Binder mutations on a Clostridia SGNH hydrolase-type esterase: predict, then explain

The target is an SGNH hydrolase-type esterase domain-containing protein from Clostridia. Target sequence: MKKVTLLGDSIRQIGYGKSVEEALKKEGIEVFQPEENCRFARYTFRMLFDYKDQIAGSDVIHWNNGLWDVSDLFGDGQFTPTAEYVETMCRIADVLLKITPKVIFATTTPVKDGYPYQSSEDIARLNAAVVPKLRAKGIVINDLYATVYPIKEQILREDDMIHLNDEGIKICSEQVLEAIRKMI
The binder is a 71-residue minibinder. Starting binder sequence: QETAAELMERLKRLASSPSSPANRAEQERIRRELRRRFGEALQRDAAGEEPSSPAARQNLELAKRFSEHEF

The predicted pose of the binder on its target:
């Protein structure tokens, strides 16, 4: 039986994660994803230890981190400086690649125009800093940012300006499934 | 003086416009002001204070909207 692990923040947790898991299970694929939010990159790094038994034996791992790291909640700068984010993401990548060569990183999705705690431009800059480093390690990039950006005002929720609405969940779930199926 | 909702509309207009140093600086200024107002509203709410004006109520409603969801 093939096994897939999904890791990520709320874009996975309350977004595409449930639909992706349901579809894969119908195909006879075992899925693990934590019920909790993987939050920021350093939090995810610790989770690789805490959930090591549940992640073990994964054939494909799909993962995202970025929204927590890039946010500026207090006006004093990014929660995680970009260099620290990239370093931590490379450490996460190294641990995941020891489990399986089939690792997929989903780029951090944009926010609606007018969101107060970060901009889509800040997110694009964060993705641009980390993606080349992950590609160099053999990680496949699932560019959800590029998919969401041109339609972000339509498929992100009006209330919180960050999370995928039902249409966005459908679009992103299909893309995540496609990326995973190519690697199984 | 612009309300938080009016600042957010202006921020939306700037963010959808061509980038420039002046545009980016104004976006950052607006974001800092919004963060300040939202932080103050949440702090007062935690202390049990009721909003004293329609503007203060709007600040709290918006701050709660954005603080209810983890990313």
């Amino acid at each position: 039986m093939k096994k897939v692990t999904l890791l990520g923040d709320s874009i996975r947790q309350i977004g595409y994660g449930k639909s992706v898991e349901e579809a894969l299970k119908k195909e006879g694929i075992e899925v693990f994803q934590p019920e909790e939010n993987c939050r920021f990159a350093r939090y995810t790094f610790r989770m690789l230890f805490d959930y090591k038994d549940q992640i073990a034996g994964s054939d494909v791992i799909h993962w995202n981190n970025g929204l927590w790291d890039v946010s500026d909640l207090f006006g004093d700068g990014q929660f995680t400086p970009t260099a620290e984010y990239v370093e931590t993401m490379c450490r996460i990548a190294d641990v995941l690649l020891k489990i399986t060569p089939k690792v997929i990183f989903a780029t951090t999705t944009p926010v609606k125009d007018g969101y107060p705690y970060q901009s889509s431009e800040d997110i694009a800059r964060l993705n641009a800093a980390v993606v080349p480093k992950l590609r160099a390690k053999g990680i496949v990039i699932n560019d959800l940012y590029a998919t969401v950006y041109p339609i972000k005002e339509q498929i992100l929720r009006e209330d919180d300006m960050i999370h995928l609405n039902d249409e966005g969940i459908k679009i992103c779930s299909e893309q995540v499934l496609e990326a995973i199926r190519k690697m199984i | 003086q612009e309300t938080a909702a009016e600042l957010m509309e202006r921020l939306k207009r700037l963010a959808s416009s061509p980038s420039s140093p002046a545009n980016r600086a104004e976006q950052e200024r607006i974001r800092r002001e919004l963060r300040r107002r939202f932080g103050e509203a949440l702090q007062r709410d935690a202390a049990g204070e009721e909003p004293s004006s329609p503007a203060a109520r709007q600040n709290l409603e918006l701050a709660k909207r954005f603080s209810e969801h983890e990313f």

The site is formed mostly by target loops: Asp9 and Ser10, Asn37 to Arg39, Ser71 to Gly75, Asp113 to Ser119, and Arg157 to His163. Leu67, Trp68 and Glu121 add helical surface. In the starting binder, helix 1 lies near Asp113 and Gly114, helix 2 near Asp72 and Pro116, and helix 3 and the C-terminal tail near Tyr115, Ser10 and Trp68.

All structures and binding outcomes here come from computation, not from experiments. Each variant is built on the best design so far, and its mutations are carried forward only if it becomes the new best.

What does Arg31→Thr/Phe71→Met do, on binder helix 2 and the C-terminal loop?
Result: The variant scores far below the starting design, which stays the best. Arg31's side chain hydrogen-bonds to the backbone of target Tyr115, while Phe71 packs against target Leu67, Trp68, Ser71 and Ile162. The variant has no reliable modelled pose, so its new contacts cannot be read. Thr is shorter and uncharged, so it probably cannot replace Arg31.

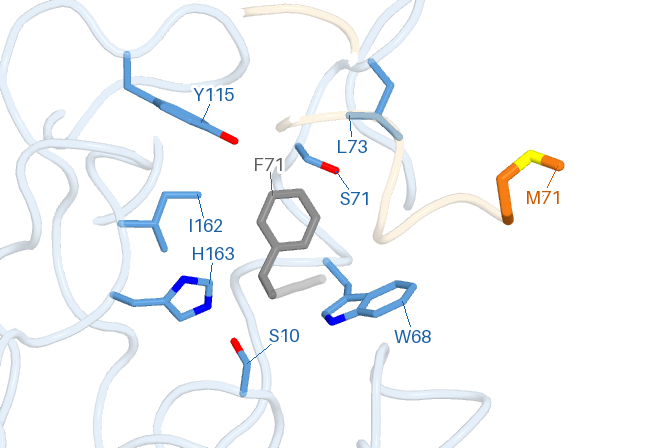
Phe71→Met with the old side chain gray, the new one orange and target residues including Ser10, Trp68 and Ile162 blue, the variant laid onto the earlier design's pose. Throughout, dashed lines are the polar contacts of just the one model drawn; the text goes by what most predictions agree on, which may be fewer bonds.

How does Leu11→Arg/Arg24→Asn/Glu70→Leu, spread over helix 1, helix 2 and the tail, compare?
Result: A large predicted loss; the best design so far is unchanged. Leu11 packs on target Gly114, Arg24 only grazes Glu121, and Glu70 packs on Trp68 while its backbone bonds to Ser10 and His163. The model finds no dependable placement for the variant. Arg11 may be a poor swap because it puts charge where a nonpolar side chain sat, but the three mutations cannot be separated.

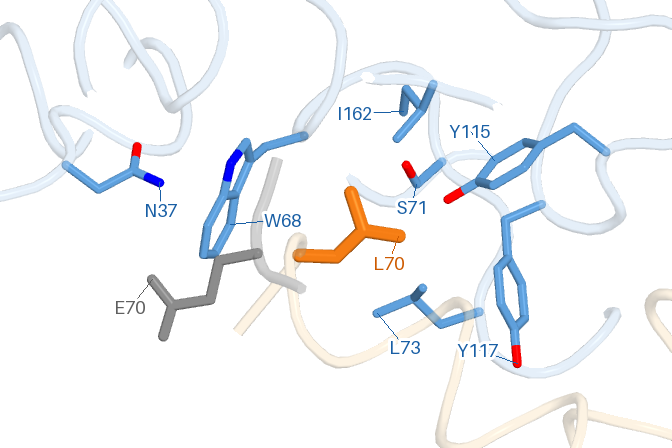
Glu70→Leu near target residues including Asn37, Trp68 and Tyr115.

What follows from Gln43→Phe/Phe71→Leu, one mutation on helix 2 and one in the tail?
Result: This variant is predicted to boost binding and becomes the new best, so both mutations are kept. Leu71 still packs on target Leu67, Trp68 and Ile162, and its backbone still bonds to Ser10 and Trp68. It gives up the bond to Asn37 and the packing on target Ser71. Position 43 has no steady target contact before or after. The contacts show that Leu is an adequate nonpolar replacement, but not where the gain comes from.

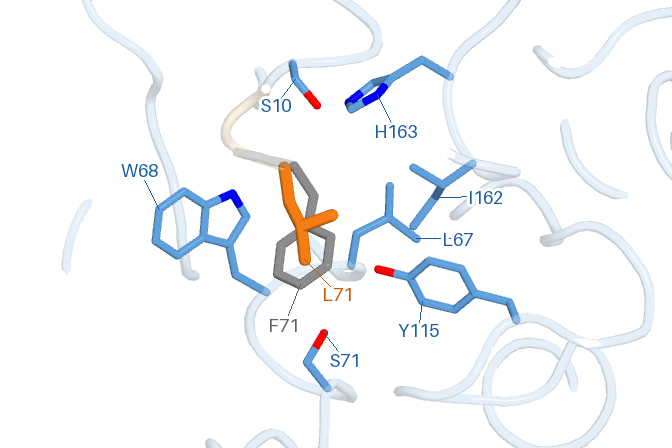
Phe71→Leu near target residues including Ser10, Trp68 and Ile162.

Can Lys12→Arg/Arg35→Lys, two swaps that keep positive charge on helices 1 and 2, improve the design?
Result: No; the variant is expected to reduce affinity and is set aside. Arg12 packs on target Asp113 just as Lys12 did. Lys35 keeps the salt bridge with Asp72 but loses the side-chain bond to the backbone of Pro116. Elsewhere, Leu34 no longer packs on Pro116 and Glu70 loses its salt bridge with target Arg39. Charge alone seems insufficient at position 35.

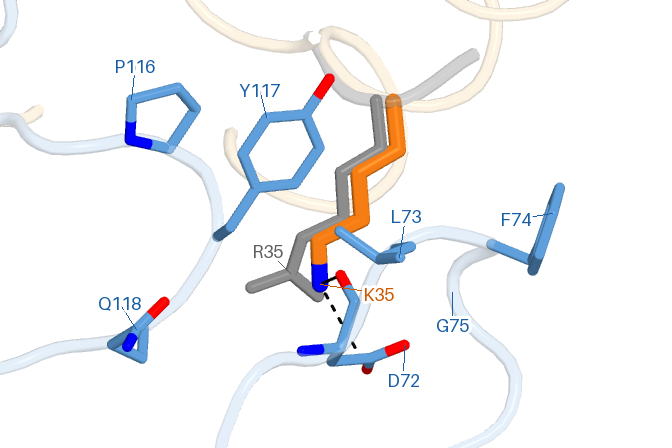
Arg35→Lys near target residues including Asp72, Pro116 and Tyr117.

What is the effect of Lys12→Arg/Glu70→Leu/Leu71→Phe, on helix 1 and the tail?
Result: It scores below the best design so far, which remains in place. Arg12 again keeps the Asp113 contact. Leu70 loses the salt bridge with target Arg39, the packing on Trp68 and the backbone bonds to Ser10 and His163. Phe71 regains Asn37 and target Ser71 but loses its backbone bonds to Ser10. An uncharged Leu70 cannot pair with Arg39, which may contribute to the drop.

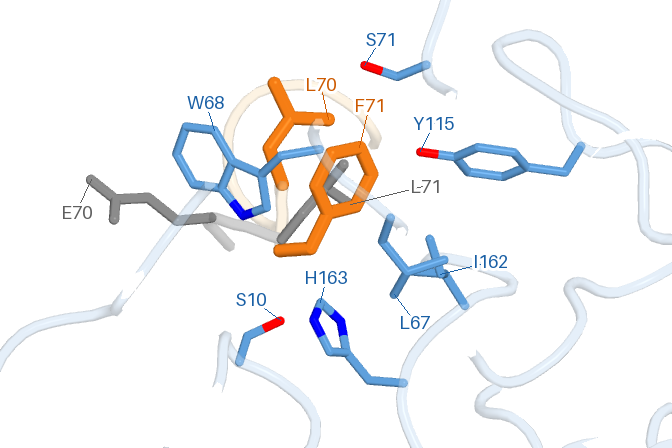
Glu70→Leu and Leu71→Phe near target residues including Ser10, Trp68 and His163.

How does Lys12→Arg/Arg24→Val/Phe43→Leu, on helices 1 and 2, fare?
Result: The modelled interaction gets much weaker, and the mutations are dropped. Before the change, Lys12 packs on target Asp113, Arg24 lies loosely near Glu121, and Phe43 touches nothing steadily. No trustworthy pose emerges afterwards. Val24 removes a positive charge near acidic Glu121, a possible factor, though so loose a contact hardly accounts for so large a fall.

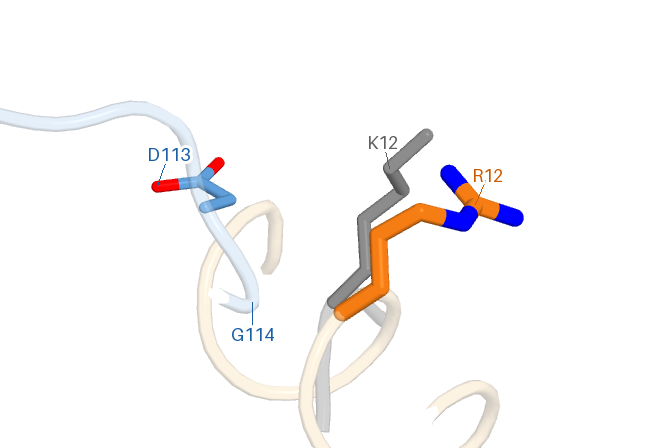
Lys12→Arg near target Asp113 and Gly114, the variant laid onto the earlier design's pose.

What does Lys12→Arg/Leu34→Met/Arg35→Tyr do to helices 1 and 2?
Result: Binding is predicted to diminish sharply, so the best design so far stands. Leu34 packs on target Pro116; Arg35 forms a salt bridge with Asp72 and bonds through its side chain to the backbone of Asp72 and Pro116. The variant's pose is too uncertain to interpret. Tyr35 has no positive charge to offer Asp72, a likely part of the problem.

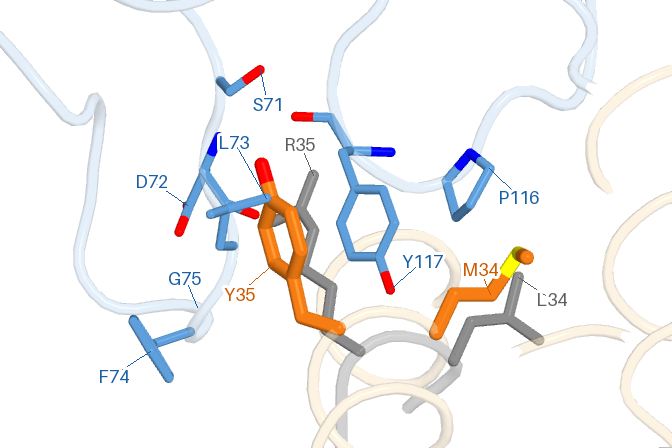
Leu34→Met and Arg35→Tyr near target residues including Asp72, Pro116 and Tyr117, the variant laid onto the earlier design's pose.

Does Ala15→His/Leu71→Phe, on helix 1 and in the tail, help?
Result: It is expected to reduce affinity, and neither mutation is kept. His15 adds a side-chain bond to the backbone of target Asp113, and Arg31 gains one there too. Phe71 recovers Asn37 and target Ser71 while losing its backbone bonds to Ser10. The added contacts evidently do not pay off in the score, and the contact list does not settle why.

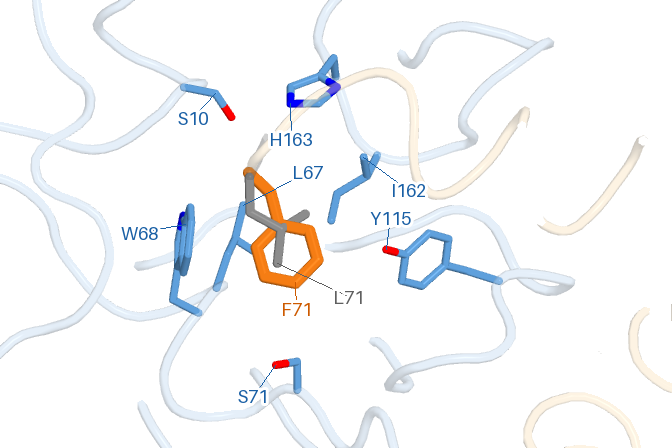
Leu71→Phe near target residues including Ser10, Trp68 and Ile162.

What happens with Ala15→Arg/Leu71→Ile, again on helix 1 and in the tail?
Result: The variant scores far below the best design so far, which is retained. Arg15 gains salt bridges with target Asp113 and Glu121, though it also sits near the like charge of Lys152. Ile71 keeps no steady target contact, so everything Leu71 contributed is gone. That loss probably outweighs the new charge pairs, but why Ile fails to settle here is unclear.

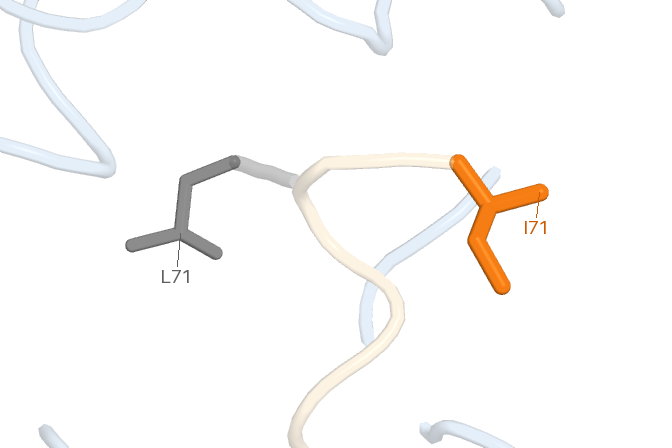
Leu71→Ile, with the old binder laid onto the new pose and no target residue close enough to be drawn.

How does Arg35→His/Arg65→Leu/Leu71→Ala, across helix 2, helix 3 and the tail, perform?
Result: There is a large predicted loss, and the best design so far does not change. The mutations replace Arg35 at target Asp72, Arg65 packing on Asp159, and Leu71 among Leu67, Trp68 and Ile162. The model does not settle on a pose. Ala is much smaller than Leu, so it likely fills the tail's nonpolar contact poorly; the other two mutations may matter as well.

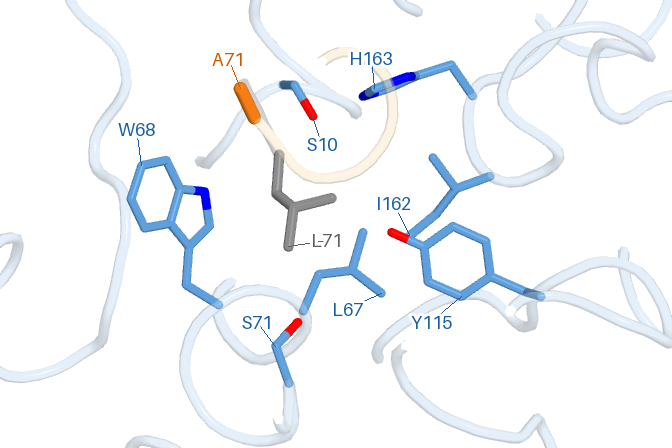
Leu71→Ala near target residues including Leu67, Trp68 and Ile162, the variant laid onto the earlier design's pose.

What does Lys12→Arg/Phe66→Leu/Ser67→Thr do on helices 1 and 3?
Result: A predicted gain makes this the new best, and all three mutations are carried forward. Arg12 keeps packing on target Asp113. Leu66 retains every contact of Phe66: Tyr115, Pro116, Asp160 and Met161. Thr67 newly packs on Tyr117, perhaps because its extra methyl group gives it more to touch with than Ser. How much each mutation contributes is unknown.

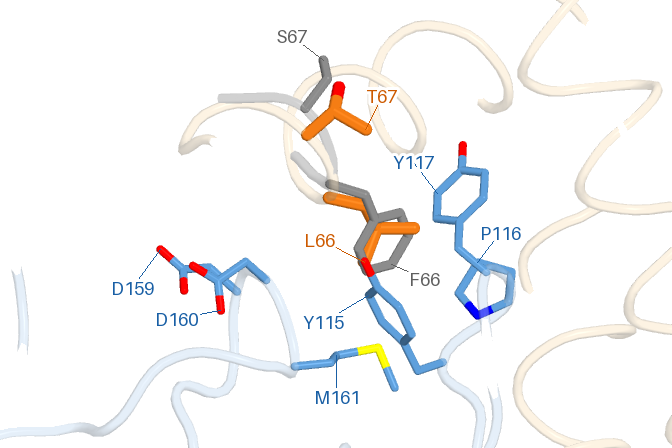
Phe66→Leu and Ser67→Thr near target residues including Tyr115, Tyr117 and Met161.

Can Met8→Tyr/Ala15→Arg/Arg35→Asn, on helices 1 and 2, do better?
Result: The modelled interaction becomes far weaker, leaving the best design so far as it was. Met8 packs on target Met161, Ala15 on Asp113, and Arg35 pairs with Asp72. The variant's contacts cannot be read with confidence. Asn35 is neutral and cannot replace the salt bridge with Asp72, a plausible contributor.

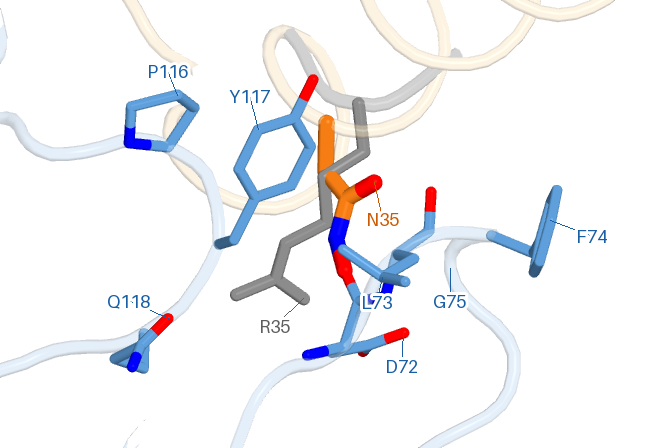
Arg35→Asn near target residues including Asp72, Pro116 and Tyr117.

What is the outcome of Arg31→Phe/Arg35→His, both on helix 2?
Result: The variant falls far below the best design so far and is rejected. Both original arginines use their side chains to bond to target backbone, Arg31 at Tyr115 and Arg35 at Asp72 and Pro116. Again no firm pose results. Phe31 cannot form such a side-chain bond, which may hurt, but the two mutations are not separated.

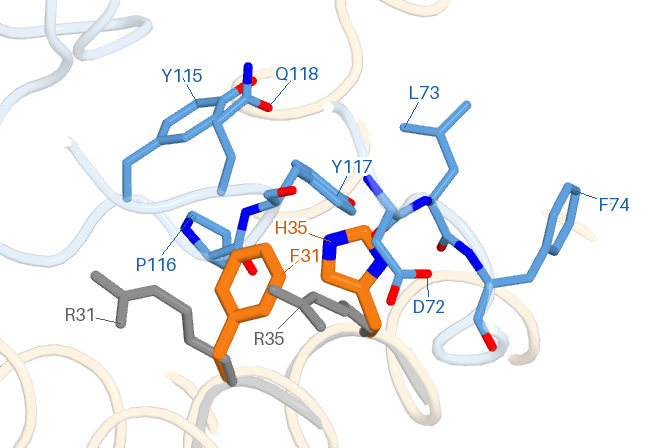
Arg31→Phe and Arg35→His near target residues including Asp72, Tyr115 and Pro116, the variant laid onto the earlier design's pose.

How does Arg24→Lys/Leu34→Ile/Leu71→Tyr, on helix 2 and in the tail, compare?
Result: Predicted binding is essentially level, and the best design so far is kept. Lys24 forms a salt bridge with target Glu121, and Ile34 still packs on Pro116. Tyr71 keeps Leu71's contacts and adds hydrogen bonds to Tyr115 and Gln118. Meanwhile Phe38 loses Pro116 and Leu66 loses Tyr115. These gains and losses may offset one another.

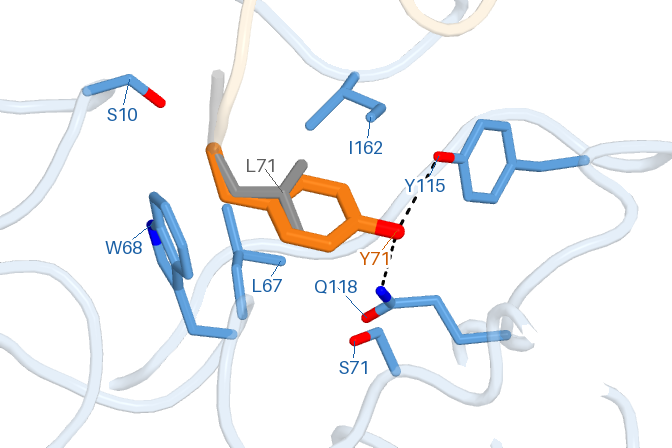
Leu71→Tyr near target residues including Trp68, Tyr115 and Gln118.

Finally, what does Leu11→Ser/Ala15→Lys do on helix 1?
Result: The variant scores below the best design so far, which stands. Lys15 gains salt bridges with target Asp113 and Glu121 and a bond to Tyr149, but lies near Lys152. Ser11 hardly reaches Gly114, and Arg31 loses its bond to Tyr115 and its packing on Ser119. Ser is smaller and more polar than Leu, which probably explains the weaker contact at position 11.

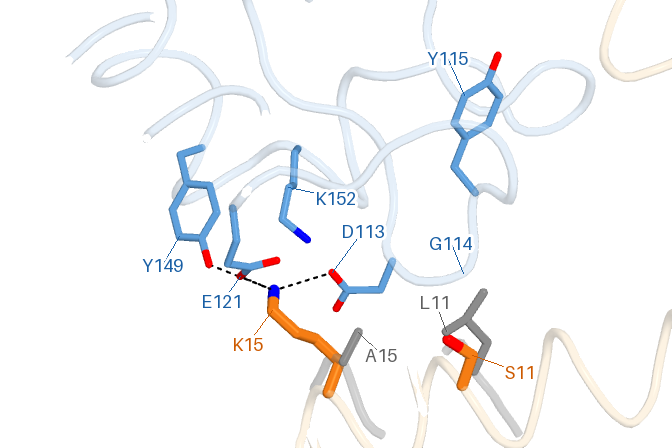
Leu11→Ser and Ala15→Lys near target residues including Asp113, Gly114 and Glu121.

The overall best is therefore the design carrying Lys12→Arg, Gln43→Phe, Phe66→Leu, Ser67→Thr and Phe71→Leu, predicted to bind far better than the start. Final binder sequence: QETAAELMERLRRLASSPSSPANRAEQERIRRELRRRFGEALFRDAAGEEPSSPAARQNLELAKRLTEHEL

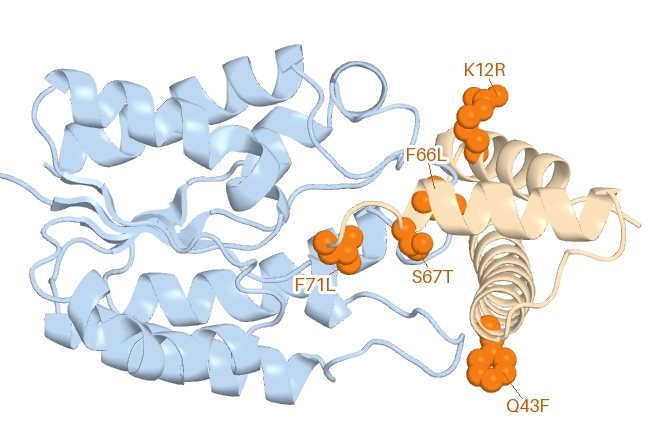
The whole final complex, with the target pale blue, the binder pale orange and the side chains that differ from the start shown as orange spheres.

What does this target want from a binder? The predictions favor Arg at binder position 35, facing target Asp72 and Pro116: Lys, Tyr, His and Asn all appear only in losing variants, always alongside other mutations. Arg31 also looks worth keeping for its bond to Tyr115, since Thr and Phe both coincide with large losses.

In the tail, position 71 needs a side chain that fills the nonpolar surface of Leu67, Trp68 and Ile162. Leu is the best supported and Tyr comes out level; Met, Ile and Ala accompany large losses, and Phe gives way to Leu. Keep Glu70, since both variants with Leu there score worse. On helix 3, Leu66 and Thr67 suit the surface around Tyr115 to Tyr117.

On helix 1, Arg12 is compatible with Asp113, and nonpolar Leu11 is preferable to Arg or Ser near Gly114. Keep Ala15 small: His, Arg and Lys gain polar contacts there, yet none comes with an improvement. Avoid judging a mutation by its new salt bridges alone, and treat every lesson drawn from combined mutations as provisional.